# Shaping a nanobody interface against a FaeA/PapI family regulator

A tyrosine on one of the target's helices is the most distinctive residue of this site, with all three nanobody binding loops (CDRs) converging on it. The target is a FaeA/PapI family transcriptional regulator from Escherichia. Every structure here is computed, and every effect on binding is a judgement drawn from a model's assessment of the interface, not a measurement.

Target sequence: MKKNHSLIVRFLIAKKNIGVDNVSTREIADSIELTIYQARQQLEYLCQYGVVERISTERGRPTMWRIPC

Starting nanobody: QVQLVESGGGLVQAGGSLRLSCAASRRLSDFLLVAWFRQAPGKEREFVAKILMWSDYTTYGDSVKGRFTISRDNAEYLVYLQMDSLKPEDTAVYYCAALDSDSSPPYDGDDYYWGQGTQVTVSS

Computed backbone of the complex, before any changes:
């Protein structure tokens, strides 16, 4: 079930408010006690609807996410 | 249960303006986003505009950029679509849609809750 969408968005907004625009899938998962798989699933869904943005990653770097601005 | 009711549609001359309203049954902060779509007879439903409820970030369909503005009134549980410089091709039924943060949506190909629509007709 998609119960954690508001928690993800709230976490990303809180990070943006302290100057951290880009947040990894791992950090998001840890903050709301999801597996990386669960967090990625929900982030892909939120990205599909334009609620969050996926940031292009360079080779060997983790996928990052942010609130559109 | 999420309920959305559109209003403000009507007949207007090309070059004119209308403001549509979407009244929500819950506080706007309960949603991740609210969007406007439109559907003309015989055409697929087309994205018009959306606003992210927690950041106020807005996006627009290419055909309406610069002419339409989405906004909100939290105290009245309203989302607006200001439509300026209207053209005959803007004629459609306009639908308000909301993405709820936590609830499961009906099974109809997307996760939006939908209003019933309001007709906008732009005469030349």
């Amino acid at each position: 079930m998609k119960k954690n969408h508001s928690l993800i968005v709230r976490f990303l907004i809180a990070k943006k408010n302290i100057g951290v625009d880009n947040v990894s899938t791992r950090e998001i998962a840890d903050s709301i006690e999801l597996t990386i798989y669960q967090a990625r699933q929900q982030l892909e869904y939120l990205c599909q609807y334009g609620v969050v943005e996926r940031i292009s990653t360079e080779r060997g770097r983790p996928t990052m996410w942010r609130i559109p601005c | 249960q999420v309920q959305l009711v559109e209003s403000g549609g009507g007949l207007v001359q090309a070059g004119g303006s209308l403001r549509l309203s979407c009244a929500a049954s819950r506080r706007l902060s309960d949603f991740l986003l609210v969007a406007w779509f439109r559907q003309a007879p015989g055409k697929e439903r087309e994205f018009v505009a959306k606003i992210l409820m927690w950041s106020d970030y807005t996006t627009y369909g290419d055909s309406v950029k610069g002419r339409f503005t989405i906004s909100r009134d939290n105290a009245e549980y309203l989302v607006y679509l200001q439509m300026d410089s209207l053209k005959p091709e803007d004629t459609a039924v306009y639908y308000c849609a909301a993405l709820d943060s936590d609830s499961s949506p009906p099974y109809d190909g997307d996760d939006y809750y939908w209003g019933q629509g309001t007709q906008v007709t732009v005469s030349s």

Residues are numbered sequentially along each chain. Initially, binder Leu33, Leu99 and Tyr112 rest against that tyrosine, target Tyr49, while binder Lys50 hydrogen-bonds to its backbone. Binder Asp111 engages target Lys2, Tyr45 and Tyr49. In CDR2, binder Trp54 lies along the target helix spanning Ser6 to Ile13, and binder Leu52 and Tyr57 together cover target Val51, Pro68 and Cys69.

## 1. P105I

The CDR3 mutation P105I is predicted to bind more weakly than the starting design. Proline has no steady target contact, and isoleucine only grazes target His5. Binder Asp102 gains a hydrogen bond to target Ser6, but binder Asp111 loses its salt bridge to target Lys2, suggesting that the proline helps shape the loop.

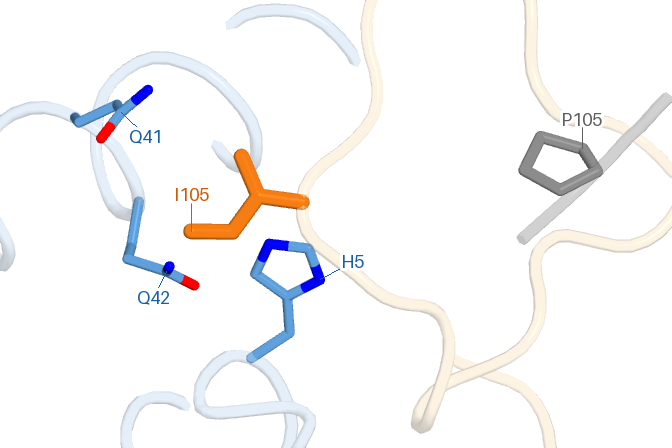
P105I near target His5, Gln41 and Gln42, with the old binder overlaid on the new pose (old side chain gray, new orange, target residues blue). Dashes in these pictures mark polar contacts in a single prediction; some don't hold up in repeat predictions, and the text doesn't count them.

## 2. Y57I and S101T

With Y57I in CDR2 and S101T in CDR3, the modelled interaction gets much weaker. Isoleucine keeps target Pro68 but gives up Cys69, while threonine, like serine, only skims the target. Despite a new backbone hydrogen bond from binder Ser103 to target Lys3, packing against target Ile13 and the salt bridge to target Lys2 disappear. Neither mutation can be blamed alone.

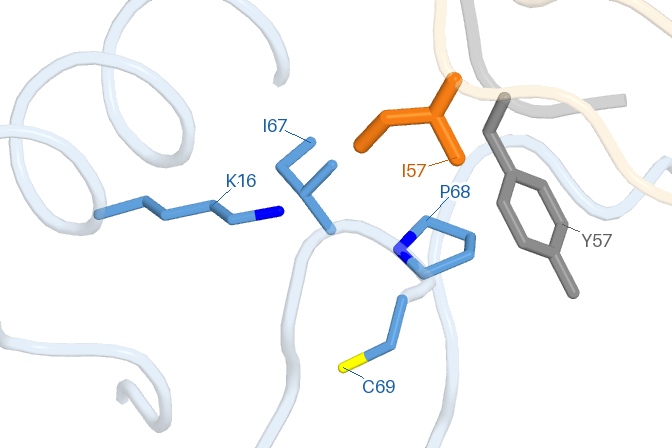
Y57I with target Lys16, Ile67, Pro68 and Cys69.

## 3. D102P

D102P, in CDR3, is expected to be a far weaker binder. Aspartate brushes target Lys2, Lys3 and Ser6, whereas proline brushes His5 and Tyr45. Binder Asp111 loses its salt bridge and its backbone hydrogen bond to target Tyr49, and binder Trp54 leaves target Ile13. Proline's restricted backbone may distort the loop.

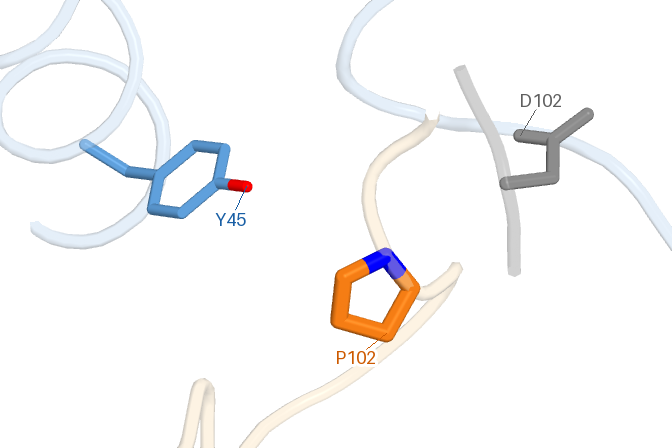
D102P beside target Tyr45, with the old binder overlaid on the new pose.

## 4. Y57W and D110T

Combining Y57W with D110T makes the nanobody less likely to bind, by the model. Tryptophan covers target Pro68 and Cys69 as tyrosine does, and threonine in CDR3 turns a faint contact with target Tyr49 into a backbone hydrogen bond. These contacts do not explain the decline.

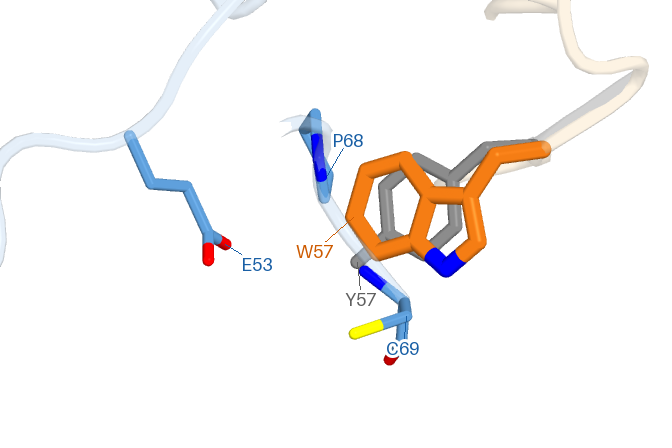
Y57W with target Glu53, Pro68 and Cys69.

## 5. L33P

The L33P variant is predicted to bind far worse. Leucine in CDR1 sits against target Tyr49, but with proline the model finds no reliable placement for the binder. Proline shortens the hydrophobic side chain and removes a backbone hydrogen-bond donor, so both packing and local structure may suffer.

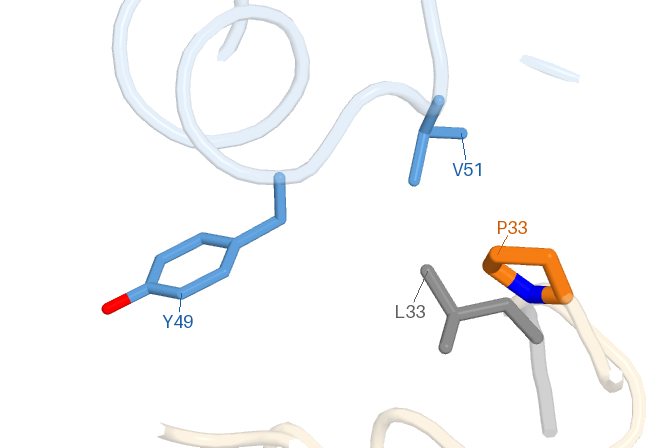
L33P near target Tyr49 and Val51.

## 6. L32G and D111E

Together, L32G and D111E greatly weaken the modelled interaction. Beforehand, binder Leu32 lightly meets target His5, Val9, Leu46 and Val51, and binder Asp111 bonds to target Lys2, Tyr45 and Tyr49. Afterwards, the complex is too uncertain to read. Lost bulk in CDR1, the longer acid in CDR3, or both could be responsible.

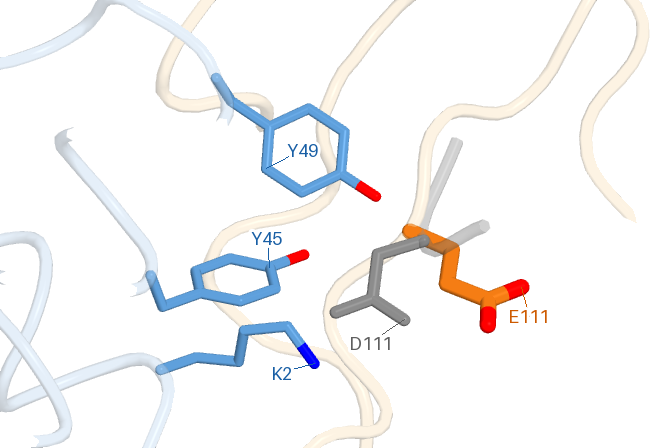
D111E with target Lys2, Tyr45 and Tyr49.

## 7. Y112P

By the model, Y112P is much less likely to bind. This CDR3 tyrosine lies against target Tyr49, which proline hardly reaches. New contacts form with target Tyr45 and Ser6, but neighbouring binder Asp111 loses its bonds to target Lys2 and Tyr49. Proline probably both removes a packing surface and disturbs the adjacent backbone.

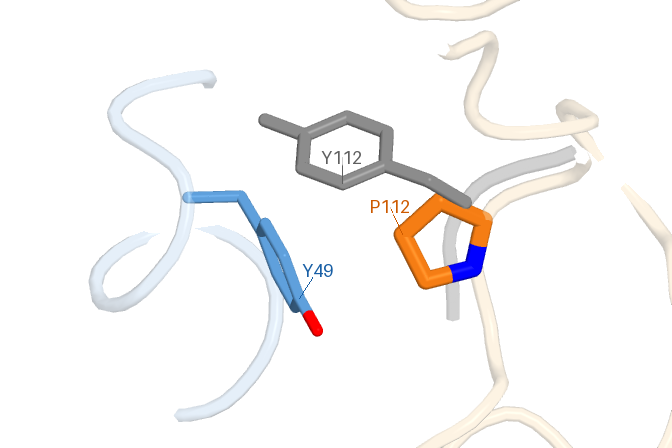
Y112P beside target Tyr49.

## 8. W54Y

W54Y is predicted to bind more tightly and replaces the starting design as the running best. Tryptophan in CDR2 covers target Ser6, Val9, Arg10 and Ile13. Tyrosine keeps Val9 and Ile13 and hydrogen-bonds to Ser6. A smaller ring with a hydroxyl may better suit this partly hydrophobic, partly polar helix face.

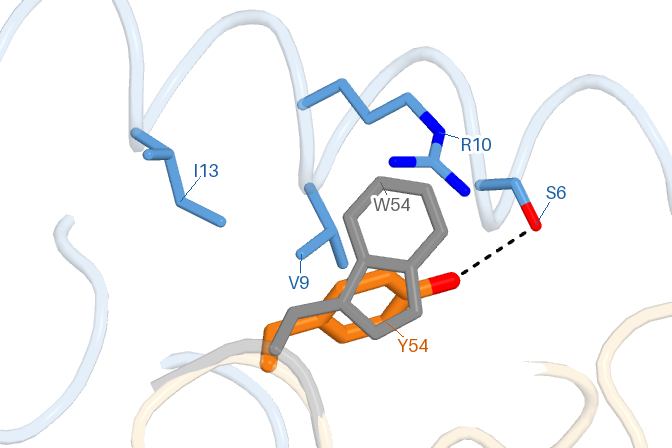
W54Y with target Ser6, Val9, Arg10 and Ile13.

## 9. S103G

Adding S103G leaves predicted binding about the same, and the mutation is not kept. A marginal contact with target Lys2 becomes one with target Lys3, suggesting that this CDR3 side chain contributes little.

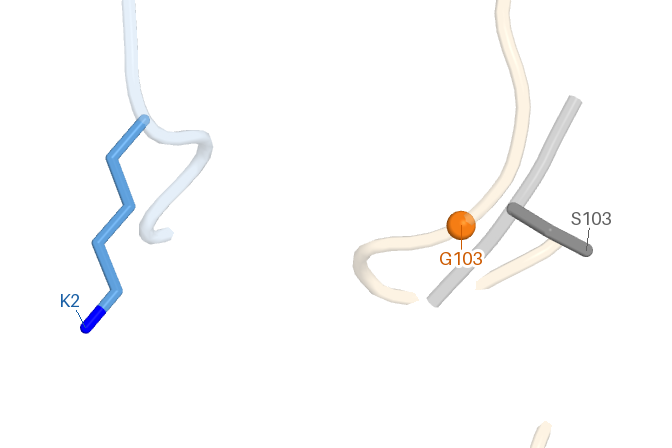
S103G near target Lys2.

## 10. Y54Q

Y54Q is expected to be a weaker binder than the running best. Glutamine retains target Val9 but loses the packing against Ile13 and the hydrogen bond to Ser6. A flexible polar chain seems a poor substitute for the ring's broad surface.

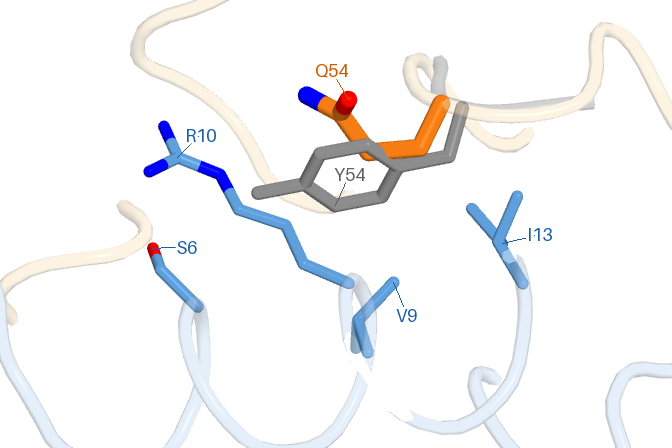
Y54Q with target Ser6, Val9, Arg10 and Ile13.

## 11. L52V

The modelled interaction gets much weaker with L52V. Leucine in CDR2 spans target Val51 and Pro68, while the shorter valine reaches only Val51. Added packing elsewhere, against target Leu46 and Ser6, does not compensate, so reach appears to matter alongside hydrophobicity.

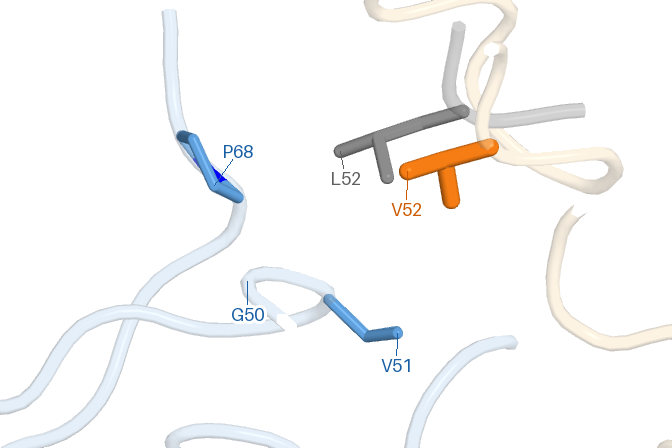
L52V near target Gly50, Val51 and Pro68.

## 12. Y54V and S101G

The variant carrying Y54V and S101G is predicted to bind worse. Valine still meets target Val9 and Ile13, but both mutated positions lose their hydrogen bonds to target Ser6. Glycine's backbone bonds to target His5 instead, and binder Asp102 takes up bonding to target Ser6. Losing the ring may be the cost, as with Y54Q, although this pair does not isolate it.

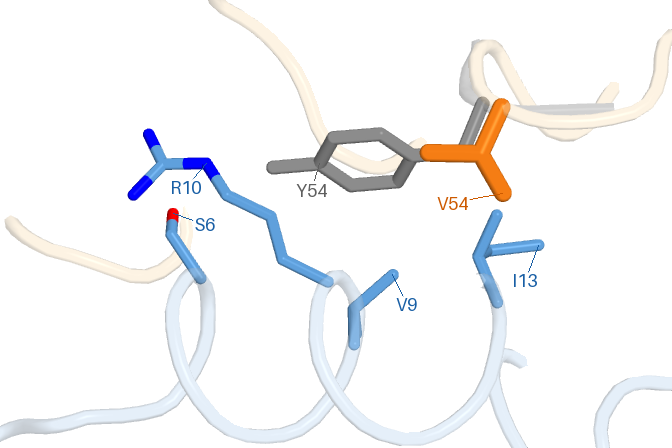
Y54V with target Ser6, Val9, Arg10 and Ile13.

## 13. L32S

L32S makes the nanobody far less likely to bind, by the model. Of leucine's light contacts, serine retains target His5 and Val51 and loses Val9 and Leu46. Such faint contacts hardly explain so large an effect; leucine may fill a hydrophobic gap or support CDR1 itself.

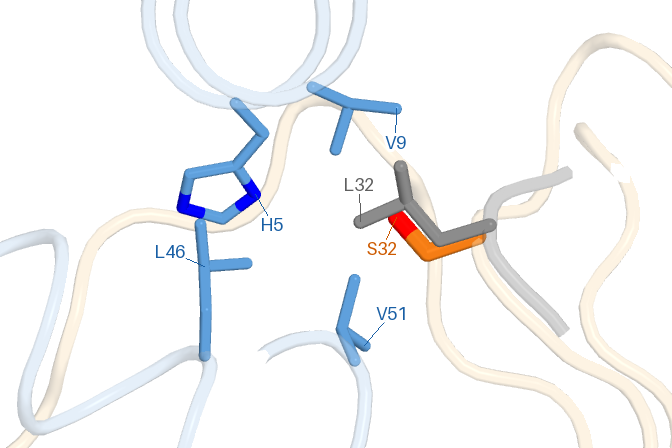
L32S among target His5, Val9, Leu46 and Val51.

## 14. Y57F and Y112W

Pairing Y57F with Y112W is expected to give a much weaker binder. Phenylalanine still covers target Pro68 and Cys69, and tryptophan still meets target Tyr49, but the binder shifts. Its Asp111 gains a salt bridge to target Lys3 while losing packing against target Tyr45 and the backbone bond to Tyr49. The bulkier tryptophan could displace CDR3, though the missing hydroxyl at binder position 57 may also count.

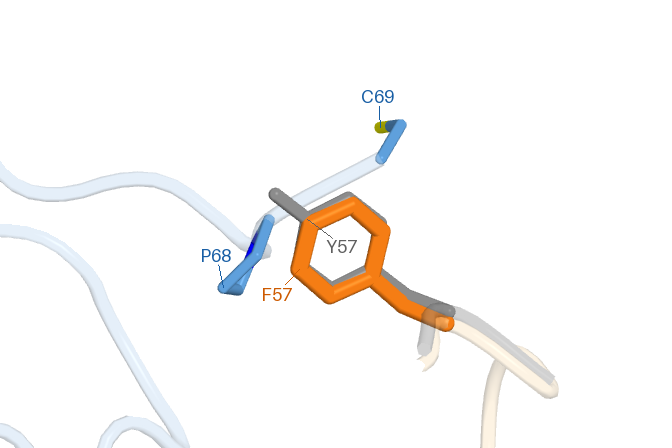
Y57F beside target Pro68 and Cys69.

## 15. Y57M

On its own, Y57M is predicted to bind more weakly. Methionine keeps tyrosine's partners, target Pro68 and Cys69, so the contacts leave the result unexplained. A rigid ring may fit against proline better than a flexible chain does.

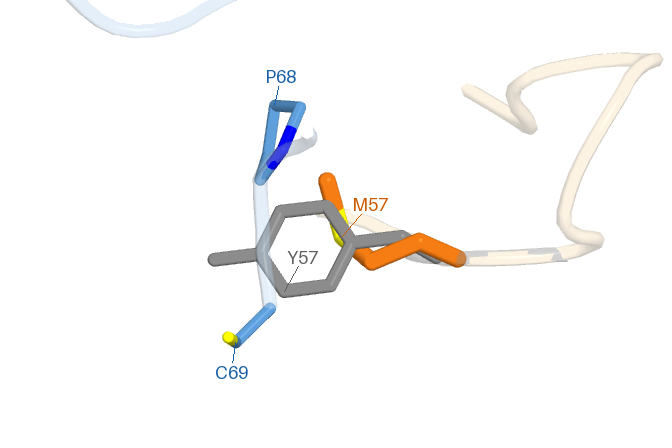
Y57M beside target Pro68 and Cys69.

## 16. S101A and S104G

With S101A and S104G, the modelled interaction gets stronger, and both mutations join the running best. The two CDR3 serines hydrogen-bond to target Ser6 and Lys2, respectively; their replacements bond through the backbone to target His5 and Lys3. Binder Asp102 gains a bond to the backbone of target His5, and binder Tyr54 exchanges packing against target Ile13 for Ser6 and Arg10. Smaller side chains may let the loop settle along the target's N-terminus, but neither mutation earns separate credit.

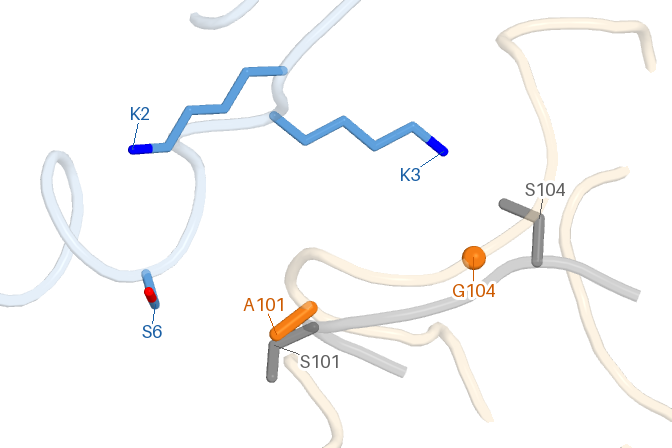
S101A and S104G with target Lys2, Lys3 and Ser6.

## The final design and the target's preferences

The best design overall carries W54Y, S101A and S104G. It is predicted to bind better than the start, with a confidently modelled interface.

Final nanobody: QVQLVESGGGLVQAGGSLRLSCAASRRLSDFLLVAWFRQAPGKEREFVAKILMYSDYTTYGDSVKGRFTISRDNAEYLVYLQMDSLKPEDTAVYYCAALDADSGPPYDGDDYYWGQGTQVTVSS

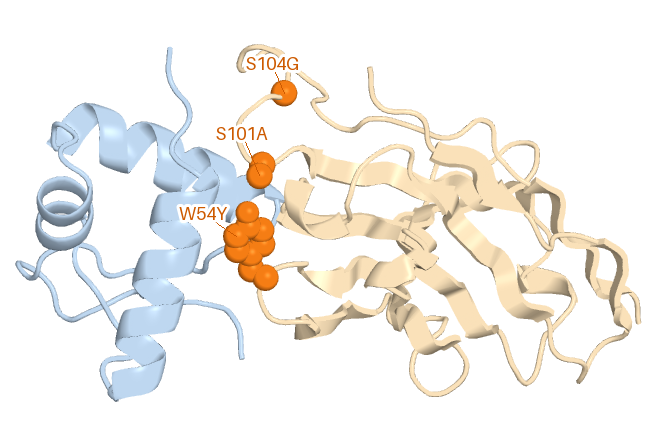
The whole final complex, with the target pale blue, the binder pale orange and side chains that differ from the start as orange spheres.

The predictions favor surrounding target Tyr49 with hydrophobic and aromatic side chains, here binder Leu33, Leu99 and Tyr112, supported by hydrogen bonds from binder Lys50 and Asp111. They also favor leucine at binder positions 32 and 52, and tyrosine at both 54, against the target helix, and 57, against target Pro68 and Cys69.

In CDR3, they favor small residues at 101 and 104 together. In that arrangement, the loop backbone bonds to target Lys3 and His5, binder Asp102 bonds to target His5 and Ser6, and binder Tyr107 nestles among target Met1, Lys3, His5, Gln41 and Tyr45. The initial salt bridge to target Lys2 is absent, so it appears dispensable.

The predictions argue against introducing proline at binder positions 33, 102 or 112, exchanging Pro105 for isoleucine, shortening Leu32 or Leu52, and giving up the aromatic rings at 54 and 57.